# Designing a minibinder against Hfq

The target is Hfq from Nitrosomonadaceae, a bacterial RNA-binding protein.

Target sequence: MDNKKRCLQDLFLTALQEEGIPTLIYLINGIKLQGKIDSFDQETVLLKNSVTQMVYKHSISTVVPTRDFTVPL

The binder is a helical miniprotein of 91 residues.

Starting design: SSSSSSRMDAVILANMAISIIREKDPEKRERKVKILRTILEEYDVSESAKRVFLGFLEEGGKSSPRELVDKLKSSFGYSDIFNRTLDILLQ

The two are predicted to dock like this:
Amino acid sequence: MDNKKRCLQDLFLTALQEEGIPTLIYLINGIKLQGKIDSFDQETVLLKNSVTQMVYKHSISTVVPTRDFTVPL
Amino acid sequence: SSSSSSRMDAVILANMAISIIREKDPEKRERKVKILRTILEEYDVSESAKRVFLGFLEEGGKSSPRELVDKLKSSFGYSDIFNRTLDILLQ
Repeated sequence: MDNKKRCLQDLFLTALQEEGIPTLIYLINGIKLQGKIDSFDQETVLLKNSVTQMVYKHSISTVVPTRDFTVPL
Repeated sequence: SSSSSSRMDAVILANMAISIIREKDPEKRERKVKILRTILEEYDVSESAKRVFLGFLEEGGKSSPRELVDKLKSSFGYSDIFNRTLDILLQ
């Protein structure tokens, strides 16, 4: 049974996805993507705007909400 | 020892910390403080980021957003993207 603590990044991505928060994803190569988190798994994030982009988590430098919100616990 | 994962944690936590700094309602501020503390203590957070934000809470969350951002920039190796992202939080 995987009883490890839930990681901060998954908690954060879940909150962004469920609340539909407009979000910026910064890639390690400097590219900035804008959209809403559609879904994610252990290795990828689906970011949606006019299209849906699959982004590998390994390529992500950071994920920034574009407005204030409080992560629900 | 720092990685892109550690910097991502730091940005997420910085957003929460700045929300605490800017919160004027004492009851809302206390609720935000409890959420941040719970995340640092009960969730899997990189140790370098955890150390910075436990310190922030121990000081009563009194730093300015600029002071917090400057501390984060100095606490991780240079990254132009990380620094620019942190500056966005100051807007």

The site on Hfq spans a helix bearing Leu8, Gln9, Leu11 and Phe12, strands bearing Tyr26 and Ser61 to Pro65, and loops near both ends of the chain. The starting binder meets it with helices 1, 2 and 5 and the loop after helix 2.

All structures and binding effects here come from computational predictions of the complex, not from measurement. Each variant makes one replacement in the binder and is compared with the parent sequence, the best design up to that point.

## E41P

Q: What happens when Glu41, in binder helix 2, becomes proline?

A: The predicted effect is strongly negative. Glu41 has no steady contact with Hfq, yet with proline the complex can no longer be modelled with confidence. Proline lacks a backbone NH and restricts backbone shape, so it probably distorts the helix just before the binder's contact loop. The parent sequence stays.

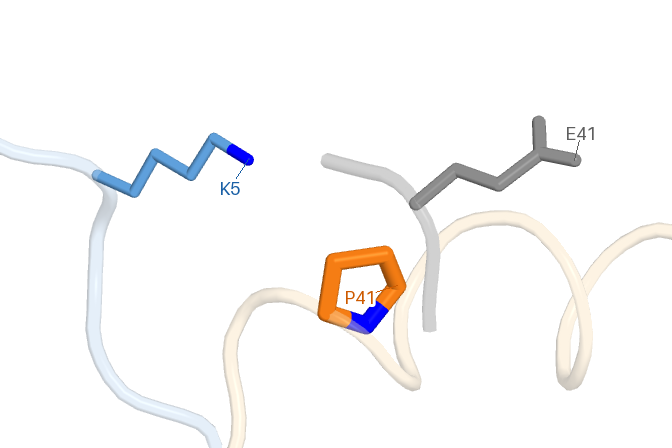
E41P is laid onto the parent's pose near Hfq Lys5, with the old side chain gray, the new one orange and target residues blue. Only one of the repeated predictions is pictured each time, with dashes for its possible hydrogen bonds; the discussion ignores those that don't recur across predictions.

## S19Y

Q: How does tyrosine compare with Ser19 in binder helix 1?

A: The predicted effect is neutral. Ser19 hydrogen-bonds to Hfq Asp68, whereas tyrosine rests against Asp68 and bonds to the backbone of Hfq Arg67. Trading one polar contact for another seems an even exchange, and serine remains.

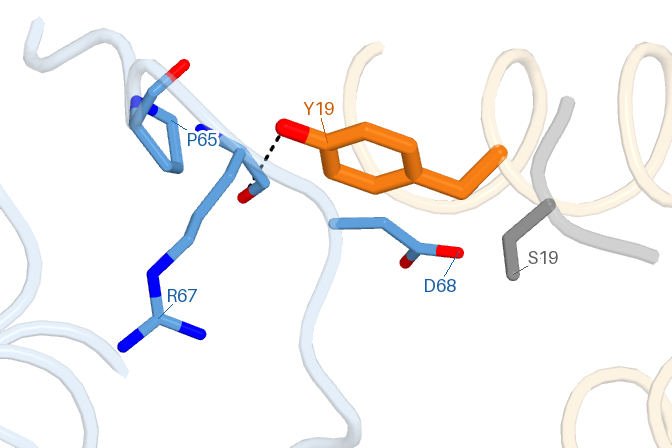
S19Y is shown with Hfq Pro65, Arg67 and Asp68.

## I12W

Q: What does tryptophan do in place of Ile12 in binder helix 1?

A: It has a positive predicted effect. Isoleucine lies against Hfq Leu8, Gln9 and Phe12. Tryptophan keeps these partners, reaches Hfq Val63 and hydrogen-bonds to its backbone, suggesting that a broad ring with an NH donor suits this patch.

Other contacts shift too. Binder Ser5, Met8 and Asp9 lose contacts with Hfq Gln9, while binder Glu42 and Asp44 gain hydrogen bonds to the backbone of Hfq Arg6 and Leu8, respectively. I12W is carried forward.

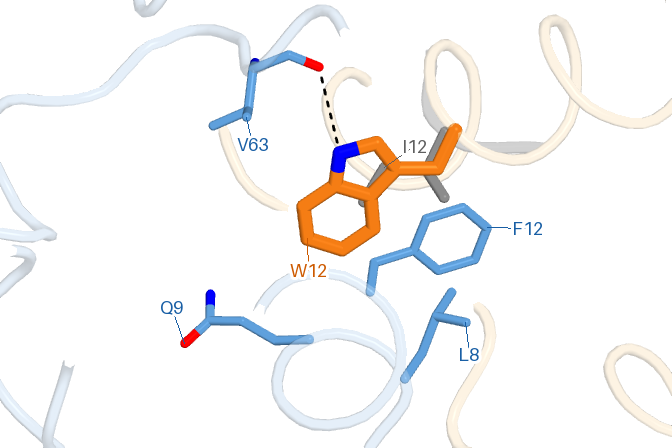
I12W is shown with Hfq Leu8, Gln9, Phe12 and Val63.

## T85S

Q: What follows when Thr85, in binder helix 5, becomes serine?

A: The predicted effect is large and positive. Both residues touch Hfq Thr62 and hydrogen-bond to it, but serine, a methyl group smaller, gives up a contact with Hfq Val64. Elsewhere, binder Arg7 gains a hydrogen bond to Hfq Ser61, and binder Trp12 and Lys32 reach Hfq Leu13 and Thr70, respectively.

The local contacts alone do not explain so large a gain. Perhaps the smaller side chain lets the helix settle more comfortably against the strand. T85S joins the parent sequence.

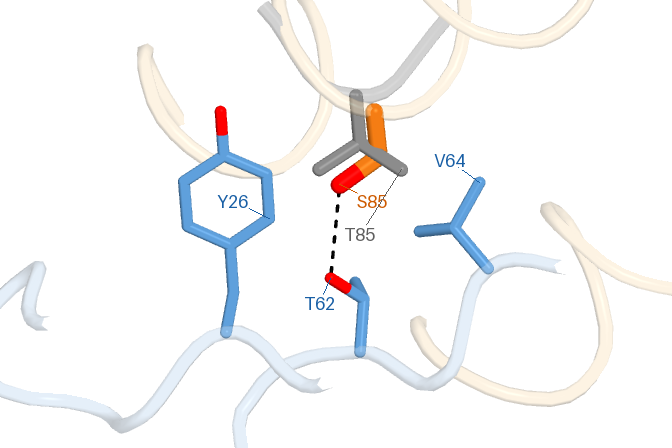
T85S is shown with Hfq Tyr26, Thr62 and Val64.

## E42D

Q: How does the design respond to aspartate in place of Glu42, at the end of binder helix 2?

A: Here the predicted effect is negative. Glu42 shares a backbone-to-backbone hydrogen bond with Hfq Arg6, but aspartate only grazes that residue. The new contacts of binder Arg7, Trp12 and Lys32 also disappear. The charge is unchanged, so the cause may be aspartate's shorter reach or its poorer fit to a helical backbone. Glutamate stays.

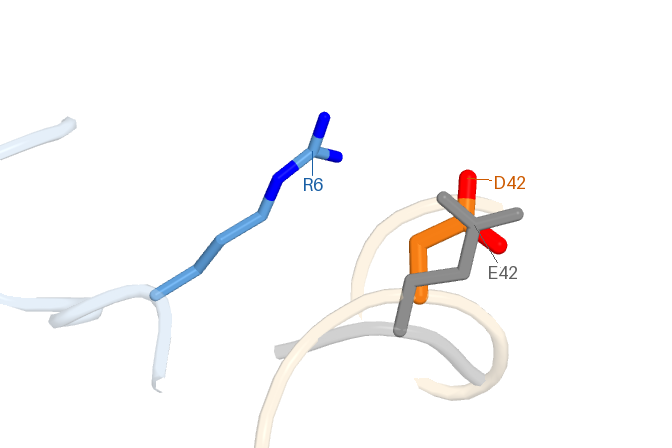
E42D is shown with Hfq Arg6.

## N15F

Q: What comes of replacing Asn15, in binder helix 1, with phenylalanine?

A: The replacement is predicted to have a positive effect. Asparagine touches only Hfq Pro65, while phenylalanine nestles among Hfq Phe12, Pro65, Asp68 and Phe69. The ring probably fills a largely nonpolar space that the small amide leaves open. Binder Lys32 also forms a salt bridge with Hfq Asp68.

The same Arg7, Trp12 and Lys32 contacts that vanish with E42D vanish here, so they are a poor guide to the outcome. N15F is kept.

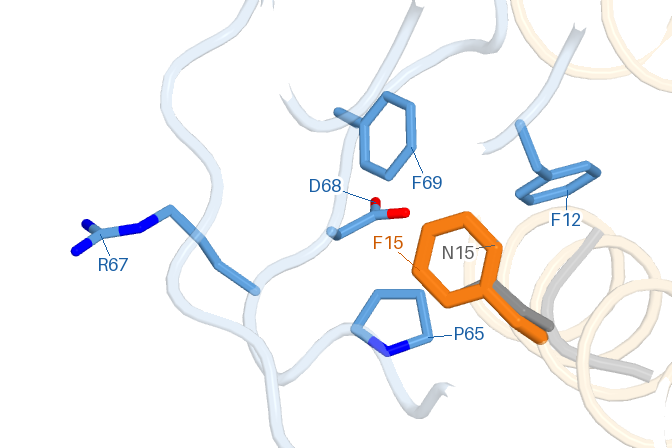
N15F is shown with Hfq Phe12, Pro65, Arg67, Asp68 and Phe69.

## E41Q

Q: What is the effect of glutamine at binder position 41?

A: Essentially no change is predicted. Glu41 now brushes Hfq Lys5, and the glutamine variant hydrogen-bonds to that residue through its own backbone. The negative charge appears dispensable, which supports reading the proline result as a backbone problem. The parent sequence is retained.

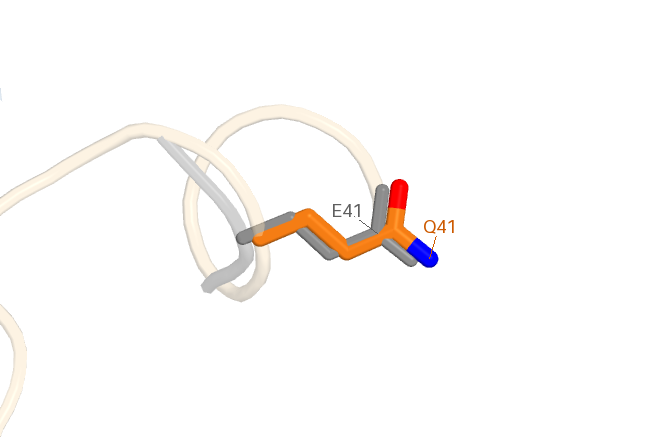
E41Q is shown with no Hfq residue close enough to draw.

## D44S

Q: How does serine fare in place of Asp44, in the binder loop after helix 2?

A: The predicted effect is negligible. Aspartate pairs its backbone with that of Hfq Arg6, touches Hfq Cys7 and hydrogen-bonds to the backbone of Hfq Leu8. Serine keeps only the Arg6 pairing, so the other contacts seem to add little. Asp44 remains.

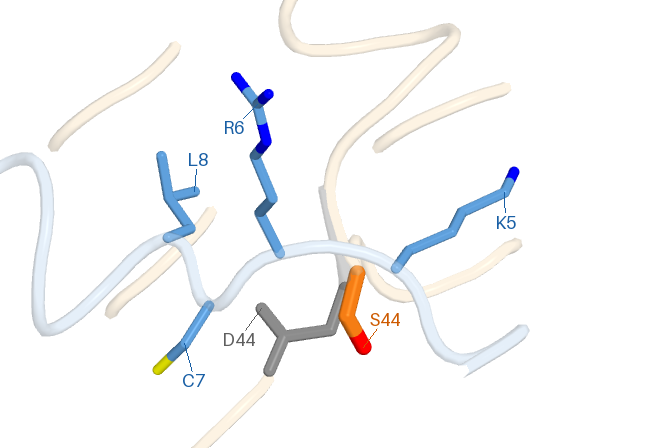
D44S is shown with Hfq Lys5, Arg6, Cys7 and Leu8.

## E41K

Q: What does reversing the charge of binder Glu41 do?

A: With lysine, the predicted effect is neutral. As with glutamine, a glancing contact with Hfq Lys5 becomes a hydrogen bond from the binder backbone. Acidic, neutral and basic residues that suit a helix perform alike here, suggesting that charge matters little. E41K is not adopted.

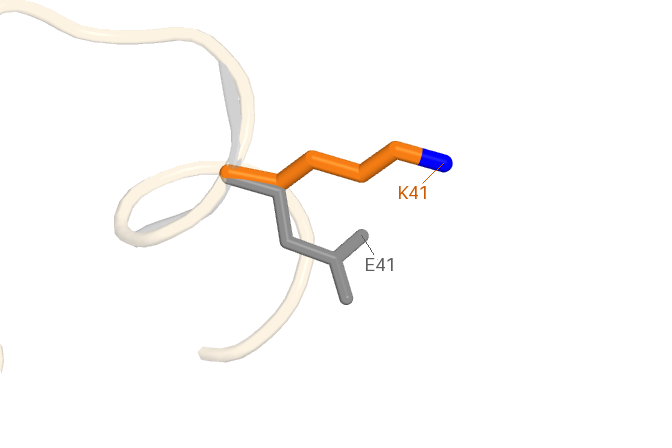
E41K is shown with no Hfq residue near enough to appear.

## W12I

Q: What happens if binder Trp12 returns to isoleucine in the current parent sequence?

A: The predicted effect is neutral. Isoleucine still meets Hfq Leu8, Gln9 and Phe12, but loses the packing and hydrogen bond with Hfq Val63. Binder Glu42 also loses its backbone bond to Hfq Arg6. In exchange, binder Met8 and Asp9 regain contacts with Hfq Gln9.

Tryptophan's earlier advantage therefore seems to depend on context. With Phe15 and Ser85 present, the interface may rely on it less. Trp12 stays.

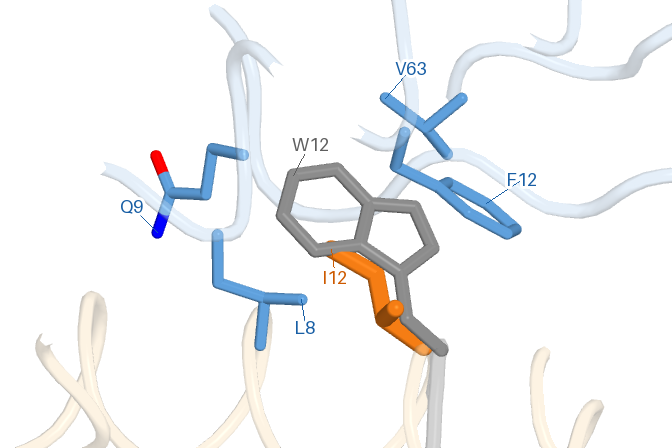
W12I is shown with Hfq Leu8, Gln9, Phe12 and Val63.

## R84I

Q: How does isoleucine compare with Arg84 in binder helix 5?

A: Predicted binding is about the same. Arginine scarcely reaches Hfq Tyr26, while isoleucine sits against it. Meanwhile, binder Val11 loses Hfq Val64 and binder Ile81 loses Hfq Gly30, so the added nonpolar contact may be offset elsewhere. Arginine is retained.

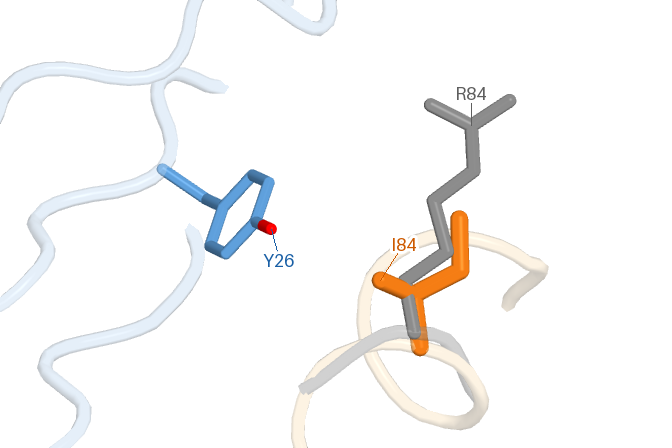
R84I is shown with Hfq Tyr26.

## S85L

Q: What does leucine do in place of binder Ser85?

A: Its predicted effect is strongly negative. In the current parent sequence, serine touches Hfq Tyr26 and Thr62 and hydrogen-bonds to Thr62. Leucine touches both but cannot make that bond. Helix 1 also shifts its contacts: binder Val11 loses Hfq Thr62 and Val64, and binder Met8 moves from Hfq Ile60 to Ser61.

Threonine makes the hydrogen bond and still falls well short of serine, so size is the likeliest common explanation. Extra bulk may crowd the strand. Ser85 stays.

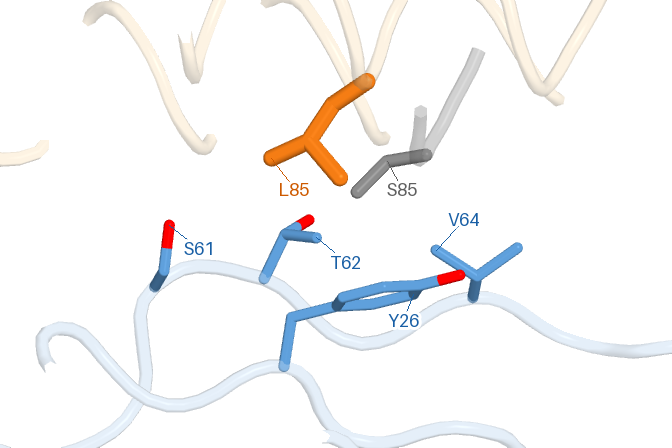
S85L is shown with Hfq Tyr26, Ser61, Thr62 and Val64.

## I81N

Q: What results from changing Ile81, in binder helix 5, to asparagine?

A: There is no appreciable predicted effect. Isoleucine covers Hfq Tyr26, Ile28, Gly30 and Ser61. Asparagine keeps Tyr26 and Ser61 and adds hydrogen bonds to Ser61 and the backbone of Hfq Leu27. Polar bonds apparently make up for the lost packing on this mixed surface. The parent sequence keeps isoleucine.

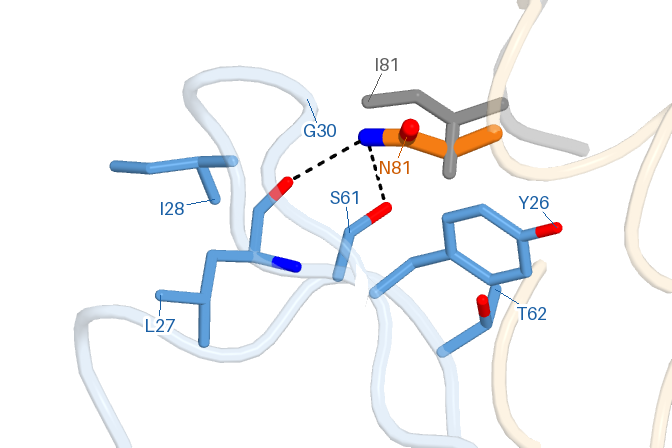
I81N is shown with Hfq Tyr26, Leu27, Ile28, Gly30, Ser61 and Thr62.

## I39V

Q: How does valine fare in place of Ile39 in binder helix 2?

A: The prediction shows a neutral effect. Isoleucine leans on Hfq Leu11, and the shorter valine meets Hfq Leu8 instead. Either way, a branched nonpolar side chain finds a leucine on the target helix, which may explain the tie. Ile39 remains.

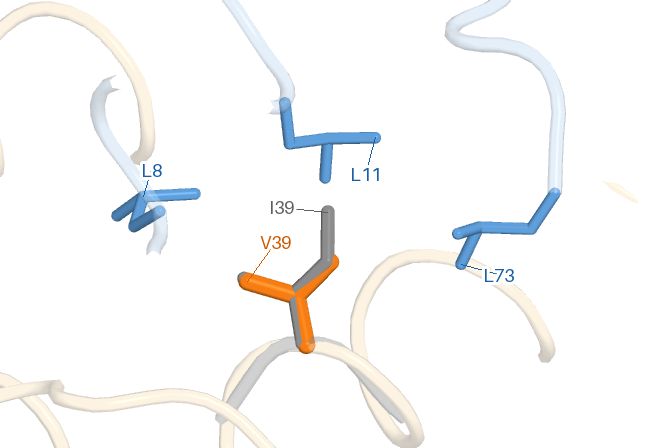
I39V is shown with Hfq Leu8, Leu11 and Leu73.

## I88T

Q: What changes when Ile88, in binder helix 5, becomes threonine?

A: Little changes in predicted binding. Isoleucine contacts Hfq Leu24 and Val64. Threonine holds on to Val64 and trades Leu24 for a hydrogen bond to Hfq Tyr26. Having both a methyl and a hydroxyl plausibly lets it substitute, but it is not carried forward.

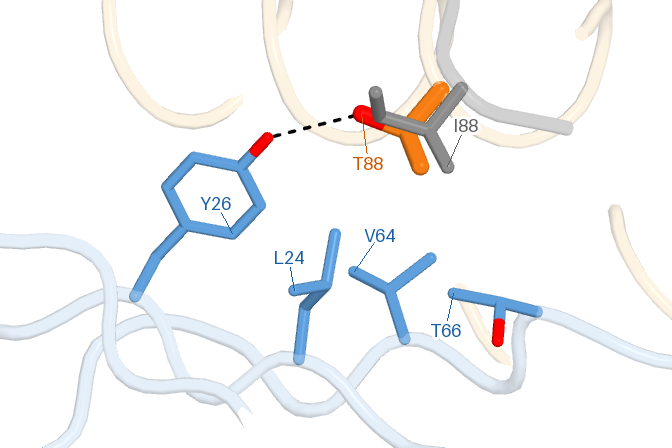
I88T is shown with Hfq Leu24, Tyr26, Val64 and Thr66.

## R7K

Q: How does lysine compare with Arg7 in binder helix 1?

A: The predicted effect is neutral. Arginine only skims Hfq Thr62, and lysine is similarly loose against Hfq Ser61 and Thr62. Both are long, positive and peripheral here, so the exchange probably alters little. Arg7 stays.

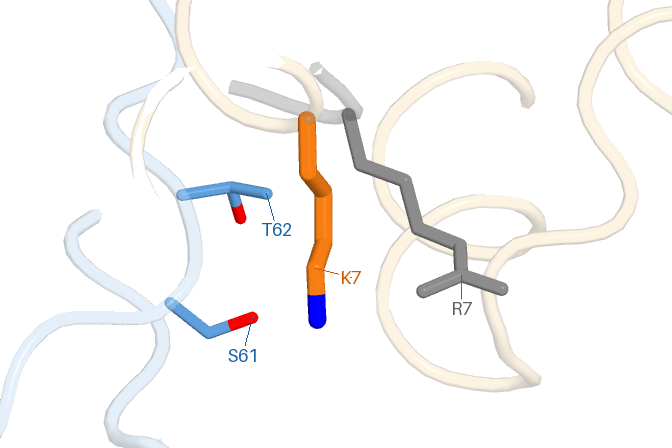
R7K is shown with Hfq Ser61 and Thr62.

## The design with I12W/N15F/T85S

The best design overall carries I12W/N15F/T85S. Its predicted binding is far better than that of the starting design, and its interface is modelled with confidence.

Final design: SSSSSSRMDAVWLAFMAISIIREKDPEKRERKVKILRTILEEYDVSESAKRVFLGFLEEGGKSSPRELVDKLKSSFGYSDIFNRSLDILLQ

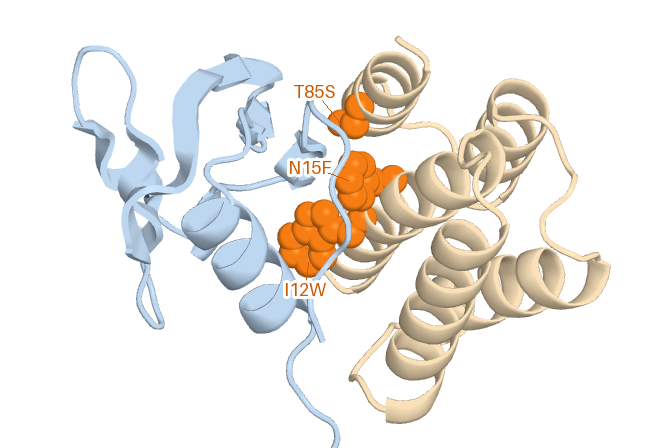
The final complex shows Hfq in pale blue and the binder in pale orange, with side chains that differ from the start as orange spheres.

## What Hfq wants from a binder

The predictions favor a small hydroxyl side chain at binder position 85, facing Hfq Tyr26 and Thr62, where serine far outperforms threonine and leucine. At position 15, they favor an aromatic ring among Hfq Phe12, Pro65 and Phe69. Position 12 suits a hydrophobic residue against Hfq Leu8 and Phe12: tryptophan helps early, though isoleucine matches it later.

In the model, binder Tyr43 lies across Hfq Arg6 to Leu8, Leu11 and Leu73, flanked by backbone hydrogen bonds from Glu42 and Asp44 to Hfq Arg6. Binder Val11, Met16 and Ile35 add nonpolar packing. Tyr43 and these three are never varied, so their preferences are untested. Positions 7, 19, 39, 44, 81, 84 and 88 tolerate the replacements tried, with no predicted gain.

The predictions argue against bulk at position 85, aspartate at 42 and proline at 41, even though position 41 accepts side chains of either charge.